# Antibody substitutions against a DUF3291 protein

The target was a DUF3291 domain-containing protein from Candidatus Pelagibacteraceae.

Target sequence (residues unprefixed below): MYISITGLKTLNFLSEVKFWWYAIPSFRAAQKANGNVFCETKIAGNYKHTLTAWKSKNDMLEYIHNKVHAKAMINFRTIATGSTFGFESEKIPSWDEAINLWKKNYKEY

Starting Fv (heavy chain H: and light chain L:, each numbered sequentially): VH: QVQLQQPGAELVMPGASVKLSCKASGYNFLFQVAHWVKQRPGEGLEWIGEIIPINDETNDNQKFKGKATLTVDKSSSTAYMQLSSLTSEDSAVYYCARTNGYYGSTNVFDYWGQGTSVTVSS VL: DIQMTQSPSSLSASLGGKVTITCKASQDIDYKVAWYQHKPGKGPRLLIHYASRLHPGIPSRFSGSGSGRDYSFSISNLEPVDIATYYCLQTVDPYTFGAGTKLELK

Modelled complex:
Amino acid sequence: MYISITGLKTLNFLSEVKFWWYAIPSFRAAQKANGNVFCETKIAGNYKHTLTAWKSKNDMLEYIHNKVHAKAMINFRTIATGSTFGFESEKIPSWDEAINLWKKNYKEY
Amino acid sequence: QVQLQQPGAELVMPGASVKLSCKASGYNFLFQVAHWVKQRPGEGLEWIGEIIPINDETNDNQKFKGKATLTVDKSSSTAYMQLSSLTSEDSAVYYCARTNGYYGSTNVFDYWGQGTSVTVSS
Amino acid sequence: DIQMTQSPSSLSASLGGKVTITCKASQDIDYKVAWYQHKPGKGPRLLIHYASRLHPGIPSRFSGSGSGRDYSFSISNLEPVDIATYYCLQTVDPYTFGAGTKLELK
Repeated sequence: MYISITGLKTLNFLSEVKFWWYAIPSFRAAQKANGNVFCETKIAGNYKHTLTAWKSKNDMLEYIHNKVHAKAMINFRTIATGSTFGFESEKIPSWDEAINLWKKNYKEY
Repeated sequence: QVQLQQPGAELVMPGASVKLSCKASGYNFLFQVAHWVKQRPGEGLEWIGEIIPINDETNDNQKFKGKATLTVDKSSSTAYMQLSSLTSEDSAVYYCARTNGYYGSTNVFDYWGQGTSVTVSS
Repeated sequence: DIQMTQSPSSLSASLGGKVTITCKASQDIDYKVAWYQHKPGKGPRLLIHYASRLHPGIPSRFSGSGSGRDYSFSISNLEPVDIATYYCLQTVDPYTFGAGTKLELK
């Protein structure tokens, strides 16, 4: 099972509306994606986190290349900063574990 | 408190249209997906379709193509479903529901309206 | 569409007992099943999601299990308030419900 943890922070208040315009359809696409077995969000501090679990890394990669997600990623570059971290696991981490792993492995996006 | 308010009943004529409402409160309507579900008397539940309020994007069950049209009014946090060309087959209870955004899979209906009973007079 | 074959169609059981309801999907659904309680005059109530996860506020006497195509839902320590119709729902698009199981107490 492949786990993906994303955290995004919008650059300013005016970027929030644009963020949600693209983020909500992208999240909905993840919920429906082939091989997705878990999909949750959480806001922690200034970061909007997404935690997803997939049957395989290939299933997640197919979602990432989806038109809806690709469109969201292009627009996020102008309105947000953040990082994504992925790994293999037998279990879906708790939110505390996920955020700690994400912080430890942060790479500017 | 999350609530989805629906009128209790609608009596309509064959061949007419009806527009059913579902007023949301207690959550950010733009952030959750709204759904509609049909239940005929003595039968099970059948999913009609969904709408994303922030961008009006819909995904409909093909069985209801041309029958059901989903819309929202963002300012009043209200989802609508219009049923067209009504027949006795459309006599049912119609529920609105939302997709859960907080825990586990967010692709489940965690809150439902009480349903609107639509009766198409014969 | 993915078909959900729910059984039995009805159950009769004693207070304090245990019942089990099953749903079989026409294809592998990767734990994407929810269980609902439906009482007349009310909207359905979510009990279990992702095959085995208890929805917040739902008593632990409700449980779910299964994988692949085969899923089960159980109620332990039956109470009078458990009289209802129970549905499984697969959440792969398009969504489909099982036909329902009507629970009665003896």

None of these antibodies was made or assayed; all structures and outcomes were computed.

## H:p.Leu30Val, H:p.Glu50Pro and L:p.Tyr50Asp

This variant ranked far lower than the starting design. No reliable pose emerged, so we could only ask what had been removed. H:Leu30 and L:Tyr50 had merely grazed the target, but H:Glu50, in CDR-H2, had formed salt bridges with Arg28 and Lys32. Losing that charge was a plausible cause, though not an isolated one.

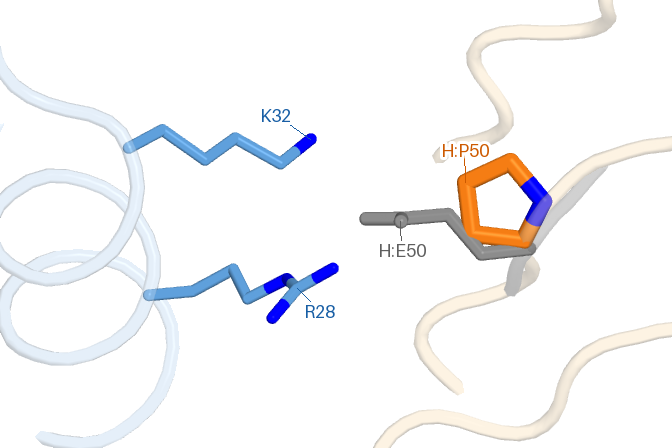
H:p.Glu50Pro overlaid on the earlier pose near Arg28 and Lys32, with the old side chain gray, the new one orange and target residues blue. The close-ups each come from a single predicted structure, whose polar contacts are dashed; the text follows the consensus of the predictions, so the two can differ.

## H:p.Thr99His, H:p.Gly104Lys and L:p.Arg53Val

Predicted affinity was far lower than at the start. The model could not place this antibody with confidence. L:Arg53 had lain against Phe38, while the CDR-H3 residues H:Thr99 and H:Gly104 had only brushed Arg28 and Glu40. Bulkier loop residues or the shorter valine could have been responsible.

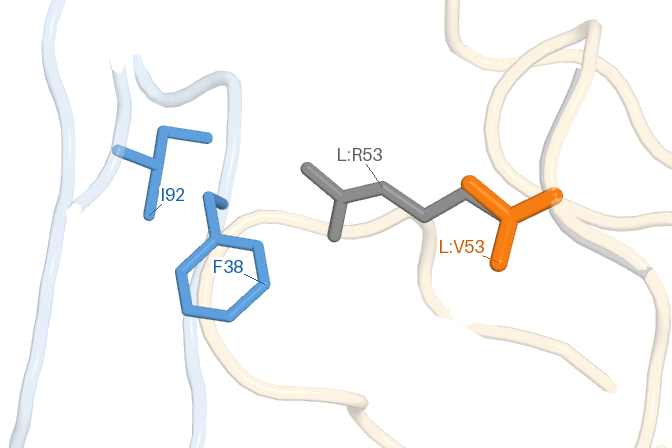
L:p.Arg53Val overlaid on the earlier pose beside Phe38 and Ile92.

## H:p.Tyr103Asn and H:p.Asn107Asp

These CDR-H3 substitutions left the ranking about unchanged. H:Tyr103 had lacked a steady partner, whereas asparagine hydrogen-bonded with Thr41 and the Ile43 backbone. Meanwhile, H:Asp107 stayed against Gln31 but lost the asparagine's hydrogen bond to Arg28. Gain and loss may have cancelled, and the starting design remained the current lead.

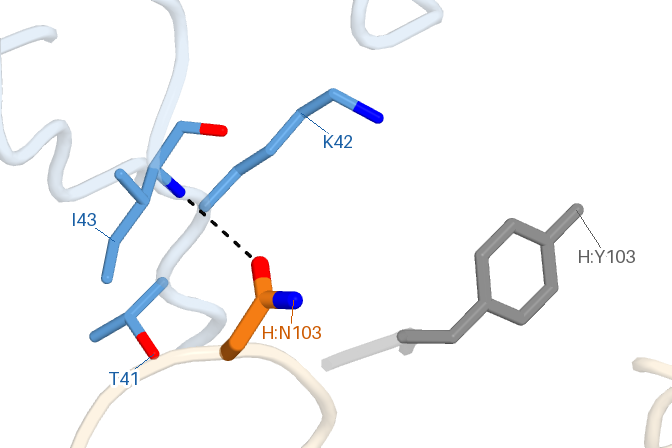
H:p.Tyr103Asn near Thr41, Lys42 and Ile43, with the old binder overlaid on the new pose.

## H:p.Tyr102Thr, H:p.Tyr103Asp and L:p.Asp30Tyr

The variant scored above the start and became the current lead. Neither CDR-H3 tyrosine had held a steady contact. Now H:Thr102 rested on Trp20 and Ile24, H:Asp103 skimmed Gln31 and Thr41, and their neighbors gained hydrogen bonds to Gln31 and Thr41. In CDR-L1, L:Tyr30 traded a salt bridge with Lys55 for packing on Val37 and Lys55. The loop may have settled better, but the credit belonged to the set.

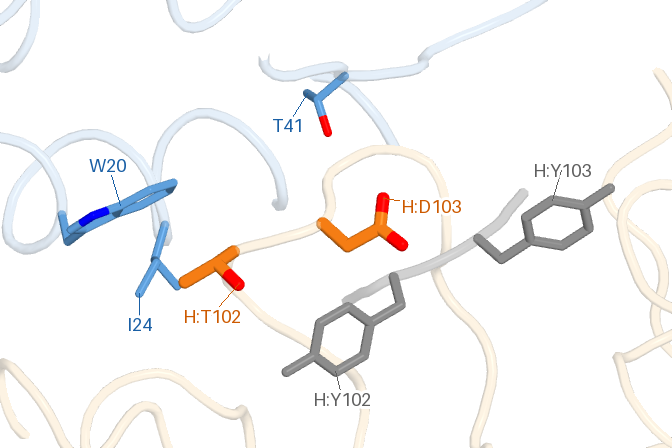
H:p.Tyr102Thr and H:p.Tyr103Asp near Trp20, Ile24 and Thr41, with the old binder overlaid on the new pose.

## L:p.Tyr30Phe and L:p.Tyr50Phe

Removing both hydroxyls made little difference to predicted affinity, and the current lead stood. L:Phe30 still covered Val37 and Lys55. In CDR-L2, L:Phe50 kept Phe38 but gave up a hydrogen bond to the Val37 backbone. The rings apparently mattered more than their hydroxyls here.

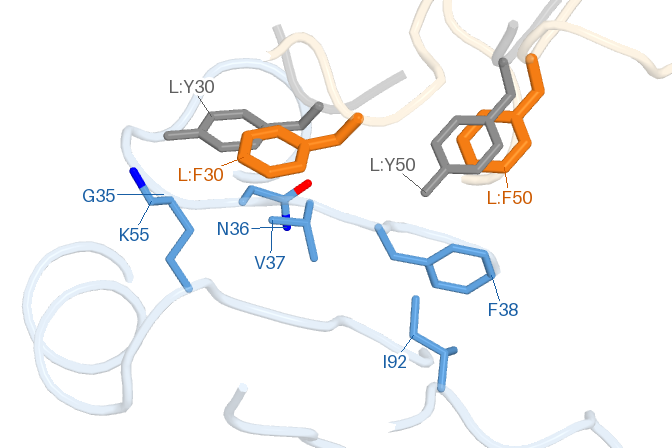
L:p.Tyr30Phe and L:p.Tyr50Phe with Asn36, Val37, Phe38 and Lys55.

## H:p.Gly101Phe, H:p.Gly104Pro and H:p.Thr106Val

With these CDR-H3 substitutions, the variant ranked higher and took over as the current lead. H:Gly101 had scarcely reached Ile24 and Phe27. Phenylalanine packed against both, along with Trp20 and Arg28, and its backbone hydrogen-bonded to Thr41. A large ring seemed well suited to this mostly hydrophobic helix face. H:Pro104 exchanged backbone hydrogen bonds to Gln31 and Thr41 for contact with Trp95, while H:Val106 left Gln31 and leaned on Glu40.

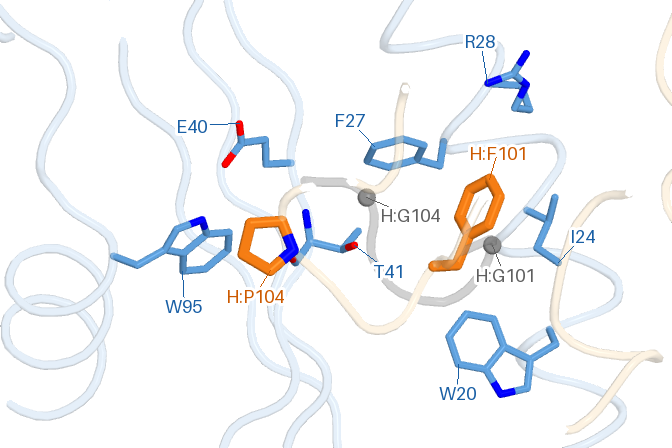
H:p.Gly101Phe and H:p.Gly104Pro near Trp20, Ile24, Phe27, Thr41 and Trp95, with the old binder overlaid on the new pose.

## H:p.Phe101Gly and H:p.Thr102Tyr

This pair scored far below the current lead. Glycine again made only glancing contact with Ile24 and Phe27. H:Tyr102 kept the threonine's contact with Trp20, lost Ile43 and hydrogen-bonded to Thr41 through its backbone. A ring next door apparently could not replace H:Phe101.

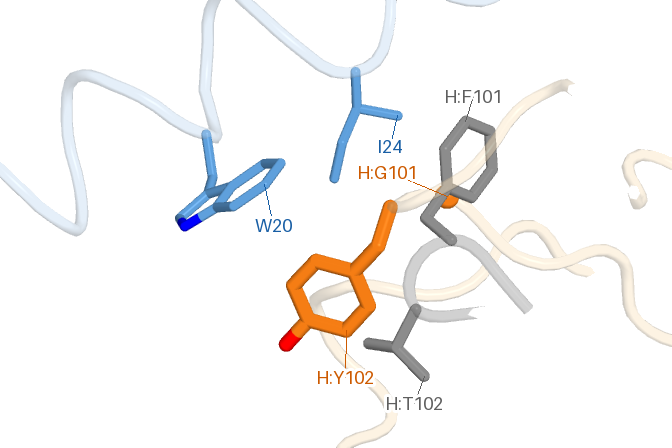
H:p.Phe101Gly and H:p.Thr102Tyr beside Trp20 and Ile24, with the old binder overlaid on the new pose.

## H:p.Thr102Phe, H:p.Asp103Leu and H:p.Asn107Thr

Predicted affinity was far lower than the current lead's. H:Phe102 preserved the packing on Trp20 and Ile43, but the other new residues found no steady partner. Gone were the backbone hydrogen bond from H:Asp103 to Thr41 and the bonds from H:Asn107 to Gln31 and the Cys39 backbone. Those polar losses looked the likelier explanation, since threonine lacks the reach of asparagine's amide.

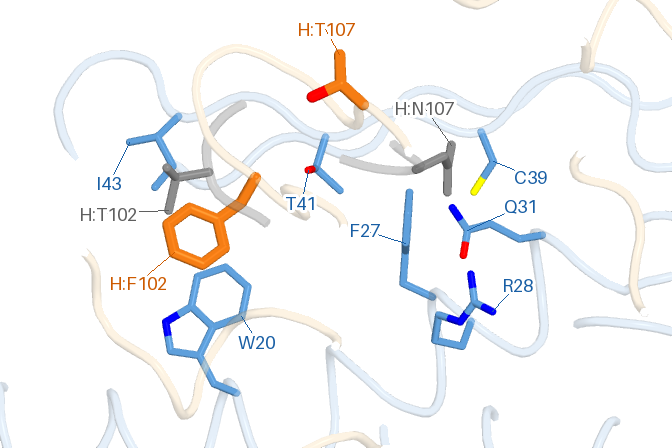
H:p.Thr102Phe and H:p.Asn107Thr with Trp20, Gln31, Cys39 and Ile43.

## H:p.Val106Thr and L:p.His49Arg

Here the variant ranked higher, becoming the current lead. Threonine resembles valine in shape but carries a hydroxyl, and the restored H:Thr106 kept Glu40 while hydrogen-bonding to the side chain and backbone of Thr41. In the framework, L:His49 had hardly met Glu40; the longer, positive arginine formed a salt bridge with it. H:Thr102 also paired backbone to backbone with Ile43. Either substitution, or both, could have helped along this strand.

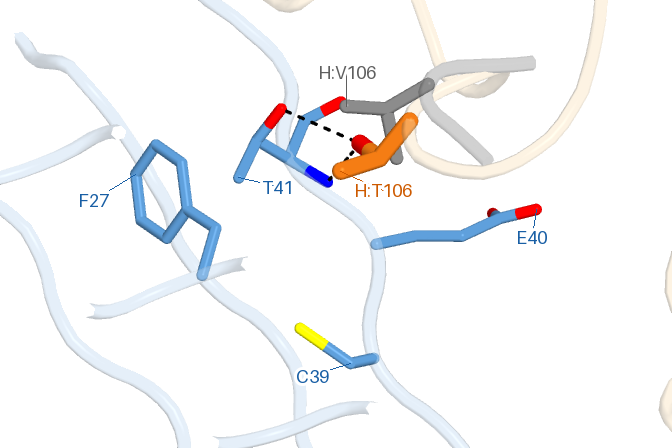
H:p.Val106Thr beside Phe27, Cys39, Glu40 and Thr41.

## H:p.Ala34Met and H:p.Pro104Gly

The variant scored about level with the current lead, which we kept. H:34, in CDR-H1, had no steady target contact in either form. H:Gly104 gave up proline's packing on Lys42 and Trp95 but hydrogen-bonded to Thr41 through its backbone, apparently an even exchange.

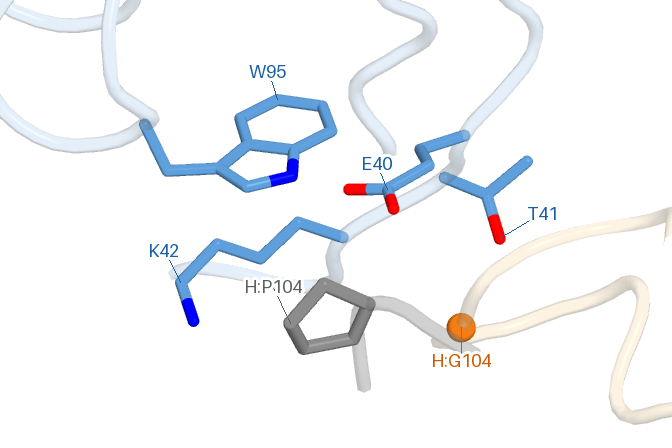
H:p.Pro104Gly near Glu40, Thr41, Lys42 and Trp95.

## H:p.Ile54Tyr and H:p.Thr106Val

Together these ranked lower than the current lead. In CDR-H2, H:Ile54 had nestled against Val17, Trp20 and Trp21. Tyrosine reached along the helix to Ile24 and Pro25 and bonded to the Trp21 backbone, leaving Val17 and Trp20. H:Val106 still packed on the strand but had no hydroxyl to offer Thr41. Either loss might have explained the drop.

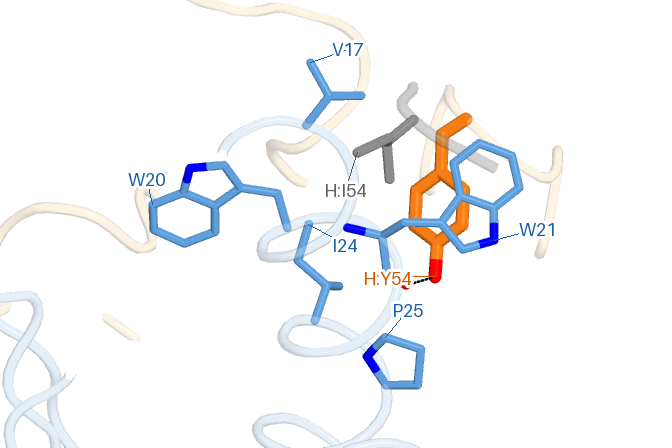
H:p.Ile54Tyr with Val17, Trp20, Trp21, Ile24 and Pro25.

## H:p.Asp103Asn and H:p.Asn107Asp

Swapping acid and amide gave a lower predicted affinity than the current lead's. H:103 stayed marginal near Thr41. H:Asp107 remained against Gln31 but lost the hydrogen bonds to Arg28, Gln31 and the Cys39 backbone. Unlike asparagine, charged aspartate cannot donate a side-chain hydrogen bond. The same substitution had been tolerated earlier, perhaps because H:Asn107 had less to lose then and H:103 gained contacts.

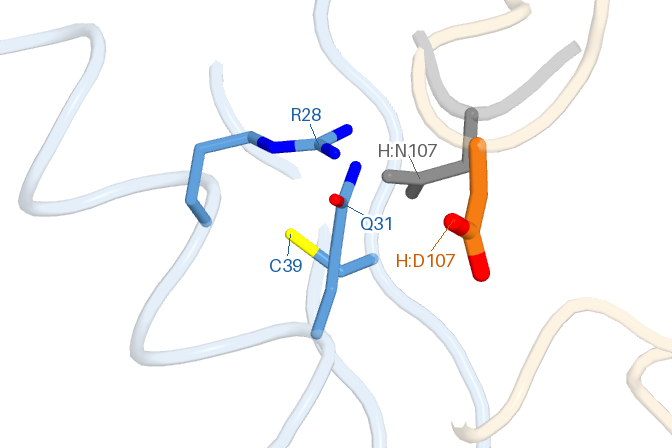
H:p.Asn107Asp beside Arg28, Gln31 and Cys39.

## H:p.Ile54Leu and H:p.Phe101Gly

This variant scored far below the current lead. The pose shifted, and H:Leu54 held Trp20 and Trp21 but not Val17. H:Gly101 surrendered the ring's packing on Trp20, Ile24 and Phe27, as well as the backbone bond to Thr41. Both variants that removed H:Phe101 had now ranked far lower, suggesting an anchor, although it was never changed alone.

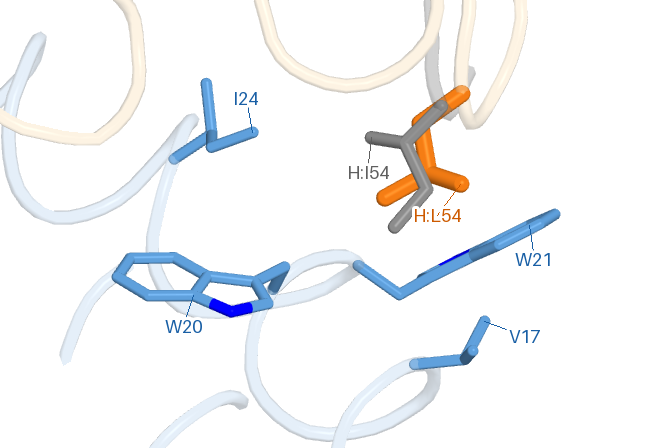
H:p.Ile54Leu with Val17, Trp20, Trp21 and Ile24.

## H:p.Phe31Tyr and H:p.Thr102Tyr

Predicted affinity barely moved, so neither substitution was carried forward. In CDR-H1, H:Tyr31 covered Glu16, Val17 and Trp20, just as phenylalanine had. H:Tyr102 retained the packing and backbone pairing with Ile43 and added Trp20. That tolerance pointed further toward the missing H:Phe101 as the problem in the earlier H:Tyr102 variant.

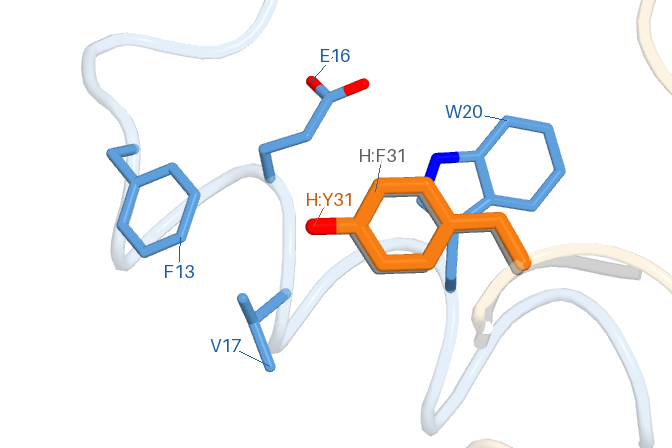
H:p.Phe31Tyr near Phe13, Glu16, Val17 and Trp20.

## H:p.Glu50Tyr and L:p.Tyr95Thr

The pair ranked lower than the current lead. H:Tyr50 lay against Arg28 but could not reproduce glutamate's salt bridge. In CDR-L3, L:Thr95 lost the tyrosine's faint contact with Arg28, and L:Thr91 lost its backbone bond to Gln31. As with the earlier proline, the result was consistent with a preference for an acid at H:50.

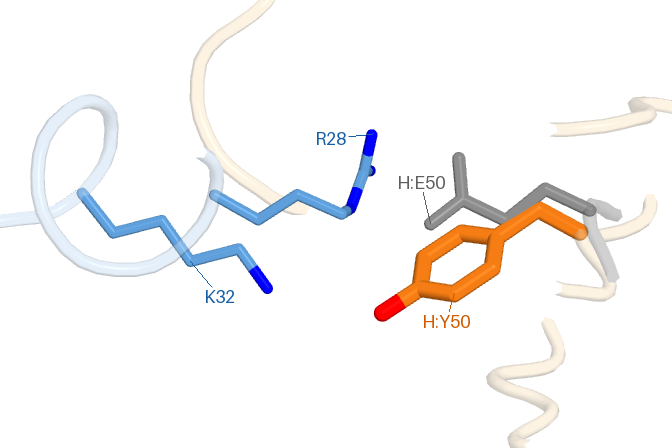
H:p.Glu50Tyr beside Arg28 and Lys32.

## The design and its target

The best design was the variant made with H:p.Val106Thr and L:p.His49Arg. It ranked far higher than the start, with a confidently modelled interface. With H:Thr106 restored, its net substitutions were H:p.Gly101Phe, H:p.Tyr102Thr, H:p.Tyr103Asp, H:p.Gly104Pro, L:p.Asp30Tyr and L:p.His49Arg.

Final Fv: VH: QVQLQQPGAELVMPGASVKLSCKASGYNFLFQVAHWVKQRPGEGLEWIGEIIPINDETNDNQKFKGKATLTVDKSSSTAYMQLSSLTSEDSAVYYCARTNFTDPSTNVFDYWGQGTSVTVSS VL: DIQMTQSPSSLSASLGGKVTITCKASQDIYYKVAWYQHKPGKGPRLLIRYASRLHPGIPSRFSGSGSGRDYSFSISNLEPVDIATYYCLQTVDPYTFGAGTKLELK

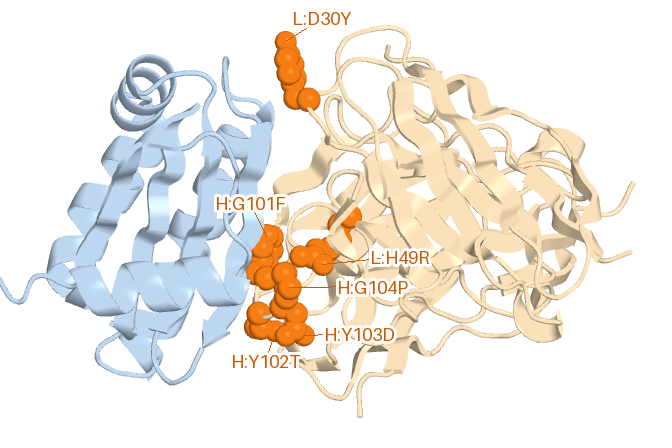
The final complex, with the target pale blue, the binder pale orange and side chains differing from the start shown as orange spheres.

So what did this target want? On its helix, the predictions favored hydrophobic cover: phenylalanine at H:101 over Trp20, Ile24 and Phe27, isoleucine at H:54 against Val17, Trp20 and Trp21, and a ring at H:31. Around Arg28 and Gln31, they favored glutamate at H:50 and asparagine's amide at H:107.

Along the strand, they favored a hydroxyl at H:106 for Thr41, arginine at L:49 for Glu40, and rings at L:30 and L:50 over Val37 and Phe38. H:102 tolerated threonine or tyrosine, and H:104 proline or glycine.

Because substitutions always came in groups, these preferences remained inferences. The clearest things to avoid were stripping the ring from H:101, removing the charge at H:50 and breaking the hydrogen bonds of H:Asn107.